The target is a response regulator receiver domain-containing protein from Chryseolinea.

Target sequence: MTKEQKLDLVLLIDDDDVVNILNTIMLRQTGQVESILAIQSAEKALETLSTFQRENKWPALIFVDINMPGMDGWEFIDQFRENFSPYKQKCVICLLSSSLDPRDKQKATQSDMVDHYASKPLTKEVVHTLWKKYVDFVTT

Starting binder: QRRSPEELARRLAALYRESVSLAEWYEELFEQARGSFPISVAEFDALSDEEKFLYLVEYARREQERALQ

Co-folded model of the target and the binder:
Amino acid sequence: MTKEQKLDLVLLIDDDDVVNILNTIMLRQTGQVESILAIQSAEKALETLSTFQRENKWPALIFVDINMPGMDGWEFIDQFRENFSPYKQKCVICLLSSSLDPRDKQKATQSDMVDHYASKPLTKEVVHTLWKKYVDFVTT
Amino acid sequence: QRRSPEELARRLAALYRESVSLAEWYEELFEQARGSFPISVAEFDALSDEEKFLYLVEYARREQERALQ
């Protein structure tokens, strides 16, 4: 990985704070991330994105767990499309799952909002893949 | 639901003990992380498993809270 392009902000959306802790440590270990914000509900994440929009601030990567109580990861994707679609070109969105259900993988492949589908917890390999997608996205 | 750092550390220690594949992932993480902390490698290695997890939880929480500033 080049060390010259940093990810200014990464958003972790998972109701399980154990998972958010593990993913934070992995992201920090890459040396590629400046700020990491962990949020434990999809509803709060949408509120936070609305605030970022008003502050002219936006995450480079968004990781969202599929299975969350209340609003789940797919409902989050639907709300993102409805409320923030013009901002999709500014970030890379990855859905996370504890198990890689083929139905969720197929749905992720067909979504215009989802750039990647991976198991949790994060690995350095997944973070590198998404970093490359982000760099390609913002340089094209 | 946001747990206390001590509760998180106990939960992580329990998961480490309960799952061989997750324990292997955690061992890789410990190896990668030990040089990144403001304590010496020898000091980190001398910690019990729960103390190591508490340190990691507090480290991660500090990094997450920096994003709110």

All structures and binding effects here are model predictions, with no experiment behind them.

## Variant 1

Put simply, R11P/L56I/E63T is predicted to make the binder stick less tightly than the starting design, our first reference. Originally, binder R11 rests on target V18, L56 on target I25, and E63 forms a salt bridge with target R28. The variant cannot be placed reliably. Proline may disrupt helix 1 and threonine cannot keep the salt bridge, but neither is tested alone.

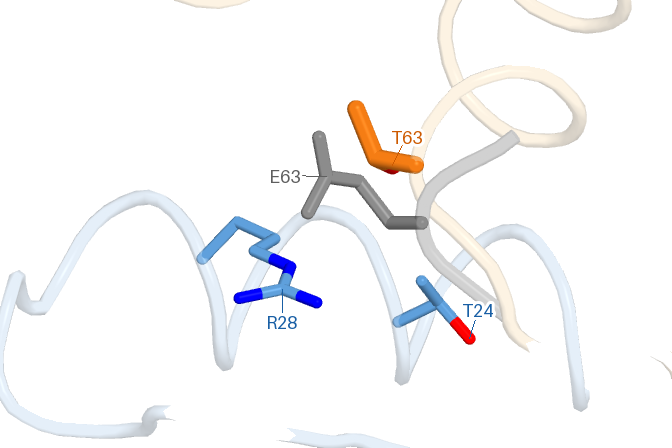
E63T near target T24 and R28, with the old side chain gray, the new one orange and target residues blue. Only one of the repeated predictions is pictured each time, with dashes for its possible hydrogen bonds; only those that persist from model to model count as bonds in the text.

## Variant 2

R3Y has no clear consequence for predicted complex formation, so the reference stays. This binder loop residue gives up salt bridges to target D16 and D17, keeps its backbone hydrogen bond to D17 and now touches target V18. Extra nonpolar contact may offset the lost charge pairing.

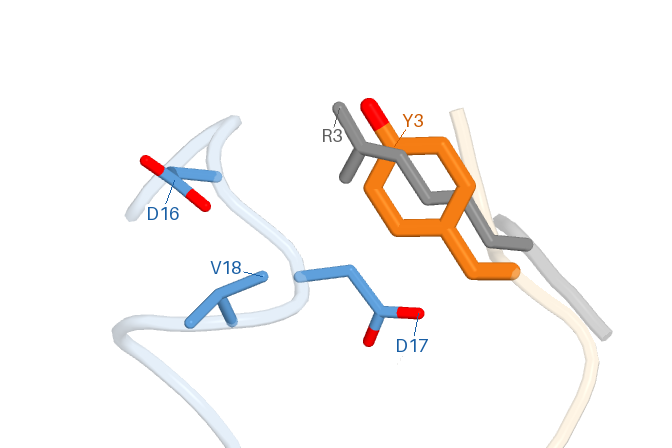
R3Y with target D16, D17 and V18.

## Variant 3

In silico, Q32F should raise affinity, and it becomes the reference. The glutamine in binder helix 2 only grazes target M26, Q29 and K124, whereas phenylalanine lies against target I25, R28 and Q29. The ring probably suits the nonpolar surface offered by isoleucine and the stems of the two polar side chains.

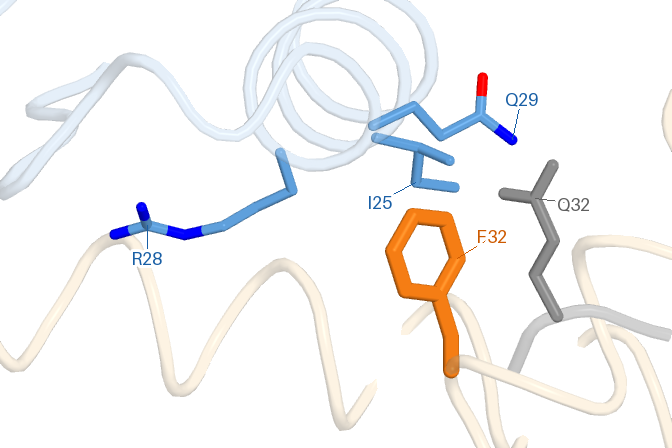
Q32F with target I25, R28 and Q29, the old binder overlaid on the new pose.

## Variant 4

The predicted effect of Y26M is stronger binding, so it is kept too. In the current reference, the binder's helix 2 tyrosine has no consistent partner, while methionine reaches target L22. A flexible, nonpolar chain may settle against that leucine more easily than a rigid ring.

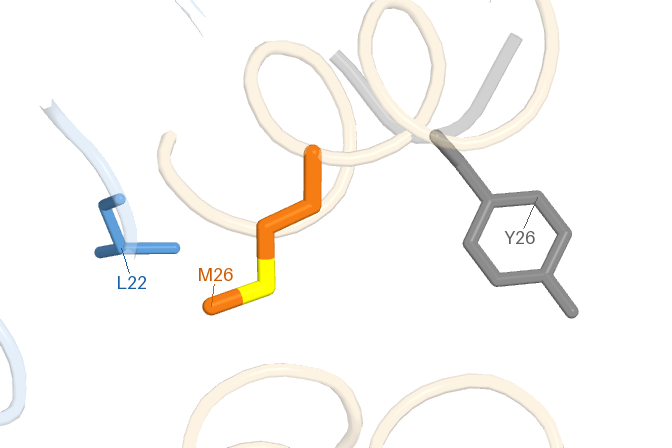
Y26M with target L22, the old binder overlaid on the new pose.

## Variant 5

Carrying R2N/L8I/F32N/V57L, the binder is predicted to bind far worse than the reference, and no dependable pose emerges. Binder R2 is marginal to the interface, but L8 covers target D17 and V18, V57 meets target I21, and F32 holds the patch around target I25. Losing that ring is a plausible cause, though the other mutations may contribute.

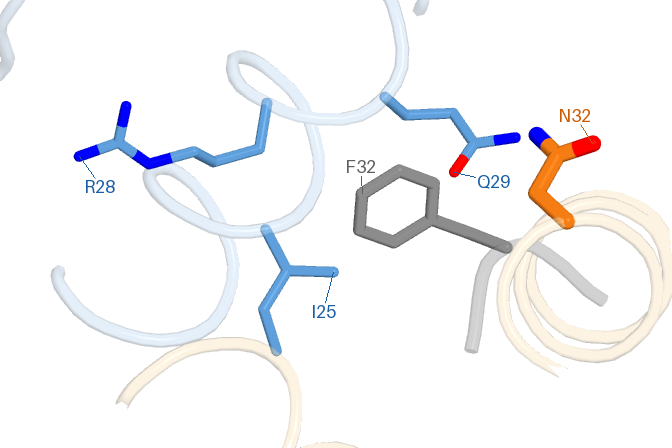
F32N with target I25, R28 and Q29.

## Variant 6

Q1D/M26F/F32L/Y59L makes for a looser complex in the model and is dropped. Binder position 1 loses its faint contacts, and F26 still meets target L22. Binder L32 touches target M26 and Q29 but leaves I25 and R28, while L59 shifts from target R28 to I25. Reduced coverage of R28 might matter, as might binder R3 losing its salt bridge to target D16.

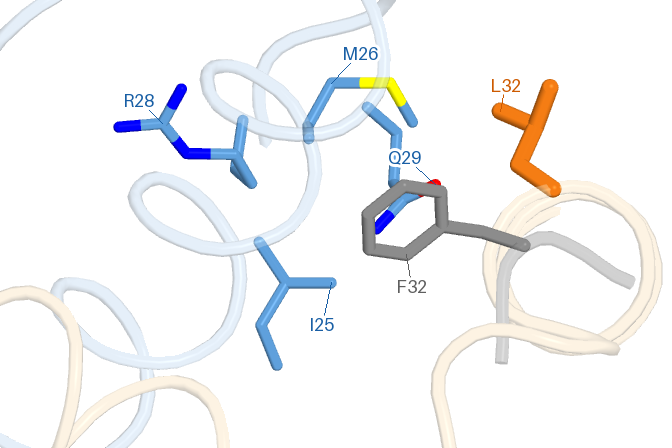
F32L with target I25, M26, R28 and Q29.

## Variant 7

For A23S/F32E/Y55R/A60G, the predicted consequence is a loss of binding. Binder positions 23 and 55 stay clear of the target. Binder E32 gains a salt bridge to target K124 but abandons I25 and R28, and G60 only brushes target I21, T24 and I25, where alanine fits snugly. The new charge pair apparently cannot offset the combined losses, and glycine may also loosen helix 4.

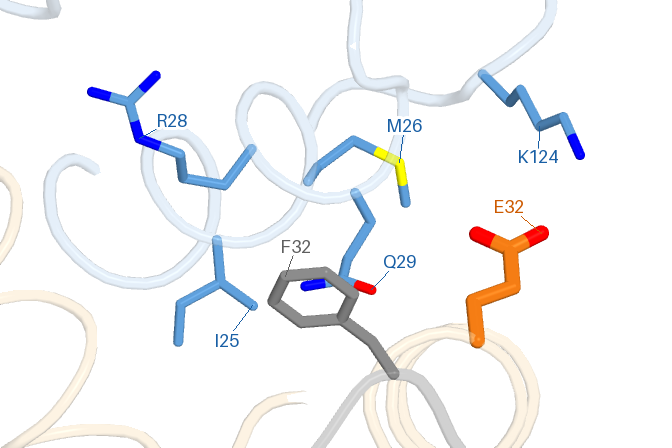
F32E with target I25, M26, R28, Q29 and K124.

## Variant 8

By calculation, R2Q/L8E/M26L/A60S should lower affinity sharply, and it yields no trustworthy pose. Binder R2 has little contact to lose, and M26L stays nonpolar beside target L22. However, L8E puts an acid near target D17, and A60S brings a hydroxyl to target I21 and I25. Either could be costly.

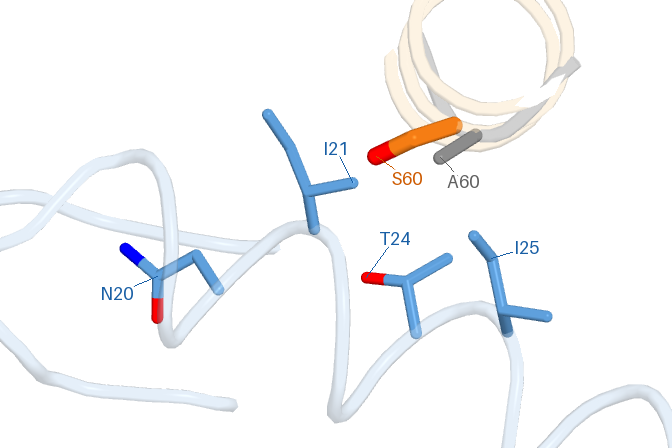
A60S with target N20, I21, T24 and I25.

## Variant 9

The predicted effect of W25F/V57A/Q64M is much weaker binding, with no convincing placement. In the reference, binder W25 covers target L22, M26 and P121 and hydrogen-bonds to the L122 backbone. Binder V57 meets target I21, and Q64 hydrogen-bonds to target T24 and the N20 backbone. The replacements shrink two side chains and cannot reproduce those hydrogen bonds, so blame is hard to assign.

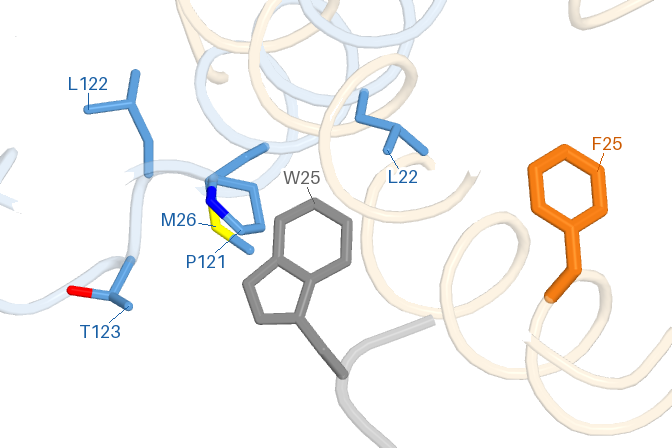
W25F with target L22, M26, P121, L122 and T123, the variant overlaid on the earlier pose.

## Variant 10

With Q64N, the binder is modelled as binding worse than the reference. The shorter amide in helix 4 trades its hydrogen bonds to target N20 and T24 for one to the target A38 backbone. Binder R61 also loses its salt bridge to target D17. Glutamine's reach seems to matter.

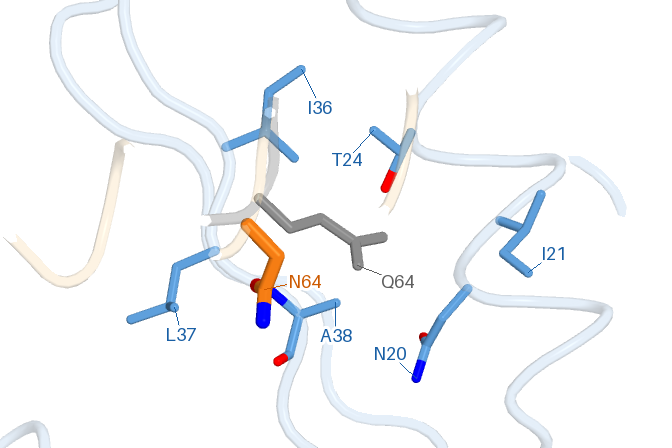
Q64N with target N20, I21, T24, I36, L37 and A38.

## Variant 11

In short, S4P/A33V/P38G is predicted to make the binder stick far more tightly, and all three mutations are carried forward. Only V33, in binder helix 2, gains a direct contact, adding nonpolar bulk against target I25. Binder loop positions 4 and 38 remain off the target but could alter the backbone's shape. Meanwhile, binder R11 gains salt bridges to target D16 and D17, R3 loses its bridge to D16, and L8 moves from target V18 to I21. No mutation can be credited alone.

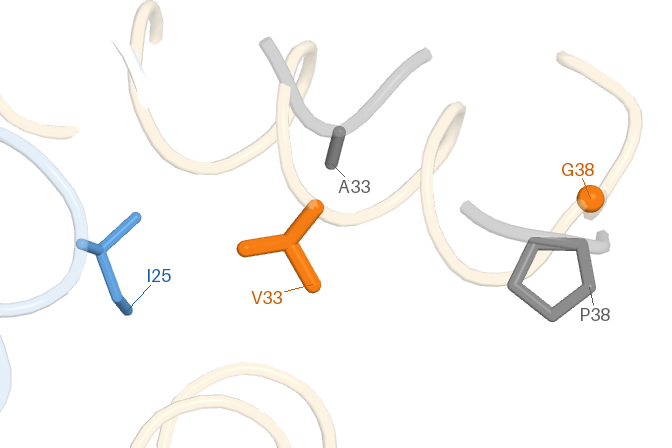
A33V and P38G, with target I25.

## Variant 12

R3P/P5A/W25M/Y59F brings a computed gain in complex formation and becomes the reference. Binder P3 touches target D17 without a salt bridge, and position 5 stays off the target. Binder M25 keeps target L22 and P121 but gives up M26 and the L122 hydrogen bond. Binder F59 adds target I25 to its R28 contact, and V57 now meets target I21. Better nonpolar packing along helix 4 may outweigh the lost polar contacts.

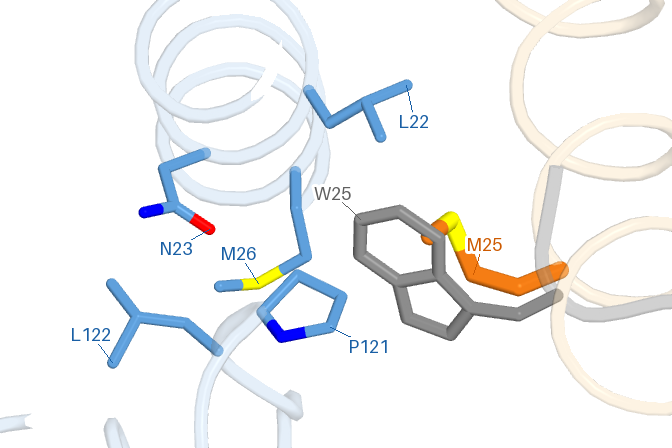
W25M with target L22, N23, M26, P121 and L122.

## Variant 13

In silico, S21G should leave affinity about unchanged, and it is not adopted. Neither residue engages the target from this spot in binder helix 2, and any cost of glycine to the helix does not show.

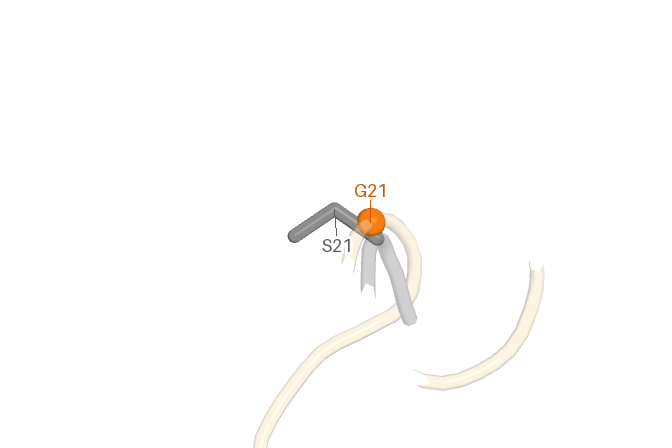
S21G, with no target residue close enough to draw.

## Variant 14

The computed effect of F32W is far weaker binding. Tryptophan still touches target R28 and Q29 but loses I25, and binder M25 and L29 both come off target L22. The larger ring probably displaces helix 2, so being aromatic is not enough here.

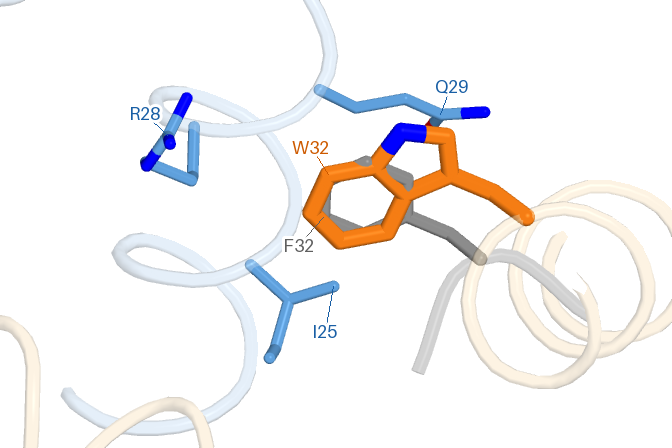
F32W with target I25, R28 and Q29.

## Variant 15

Carrying L29A/L56A/E63Q, the binder is expected to fall short of the reference. Binder L29 spans target L22, I25 and M26, and L56 leans on I25, but the alanines hardly reach the surface. Binder Q63 replaces the salt bridge to target R28 with a hydrogen bond. Binder F32 and V33 also lose target I25, which suggests that the nonpolar cluster depends on its neighbours.

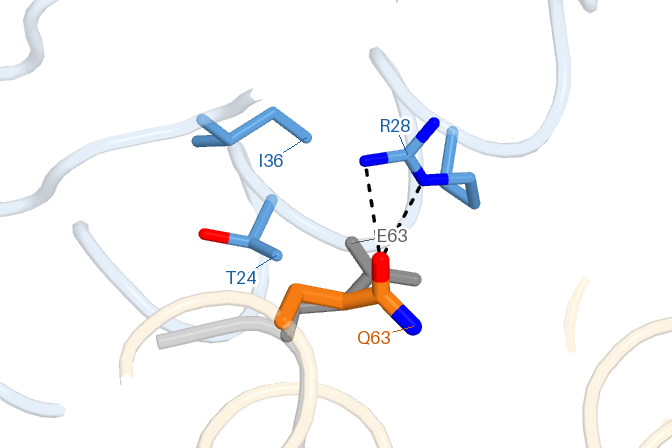
E63Q with target T24, R28 and I36.

## Variant 16

Put simply, L22D is predicted to loosen the binder's grip. The binder's leucine in helix 2 rests on target P121, while aspartate finds no lasting partner. Binder M25 and L29 lose the target's own L22, and F32 loses target I25. A short, charged side chain seems a poor match for this nonpolar edge.

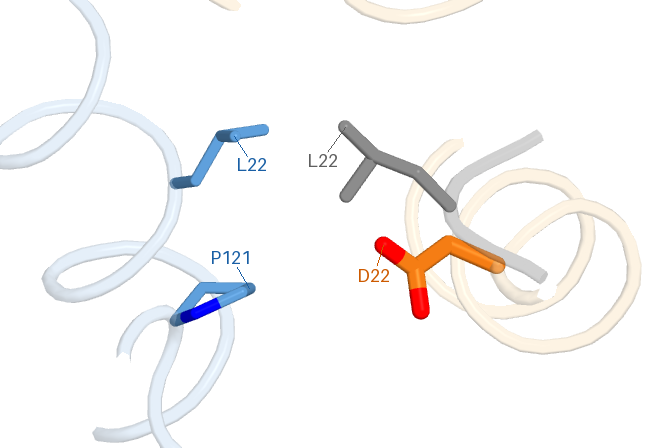
Binder L22D with target L22 and P121.

## Variant 17

L8F/M26E/L29Y/F32L gives a large predicted loss of binding and no reliable pose. All four binder positions make nonpolar contacts in the reference: L8 with target V18 and I21, M26 with target L22, and L29 and F32 around target I25. Added charge, crowding by new rings and removal of the phenylalanine could each contribute.

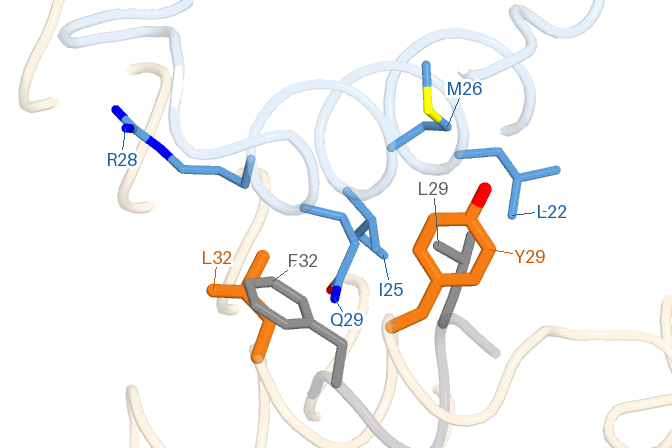
L29Y and F32L with target L22, I25, M26, R28 and Q29.

## Variant 18

According to the model, Q64S should lower affinity. In this reference, binder Q64 hydrogen-bonds to the backbone of target I36 and A38 and lies against L37 and A38. Serine keeps only the A38 hydrogen bond. As with asparagine, the side chain is probably too short.

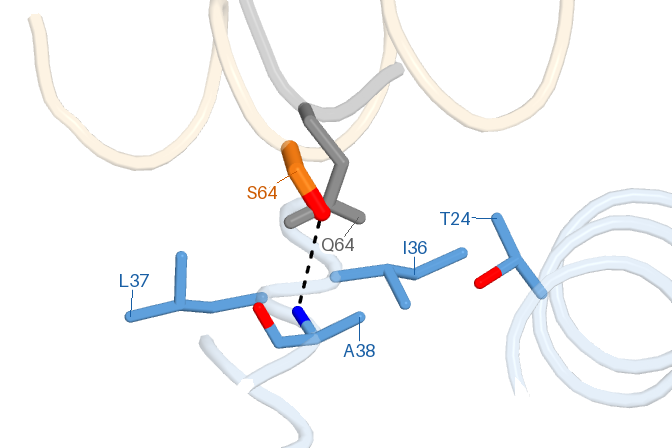
Q64S with target T24, I36, L37 and A38.

## The design and the target's preferences

The best design is variant 12, which combines R3P/S4P/P5A/W25M/Y26M/Q32F/A33V/P38G/Y59F. It has a confidently modelled interface and is predicted to bind far better than the start.

Final binder: QRPPAEELARRLAALYRESVSLAEMMEELFEFVRGSFGISVAEFDALSDEEKFLYLVEFARREQERALQ

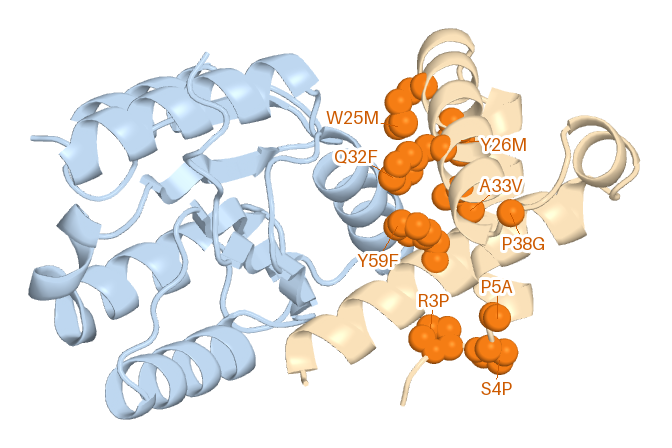
The whole final complex, target pale blue and binder pale orange, with side chains that differ from the start as orange spheres.

Above all, the predictions favor well-fitted nonpolar side chains over the target helix bearing V18, I21, L22 and I25. Binder L29, F32, V33, L56 and F59 surround target I25, while L8, V57 and the small A60 cover target I21. Binder M25 and M26 meet target L22, and binder L22 extends the patch to target P121. Single mutations support phenylalanine at 32, methionine at 26 and leucine at 22. The evidence for the others is less direct.

At the rim, the predictions favor glutamine at binder position 64, long enough to lie along the target strand at I36 to A38. Binder E63 pairs with target R28 and R11 with target D16, though neither salt bridge is tested alone. Binder positions 3 and 21 appear more tolerant.

What the predictions disfavor is tryptophan at 32, a shorter side chain at 64 and aspartate at 22. The combined variants also caution against adding charge to the nonpolar face or trimming its side chains to alanine or glycine.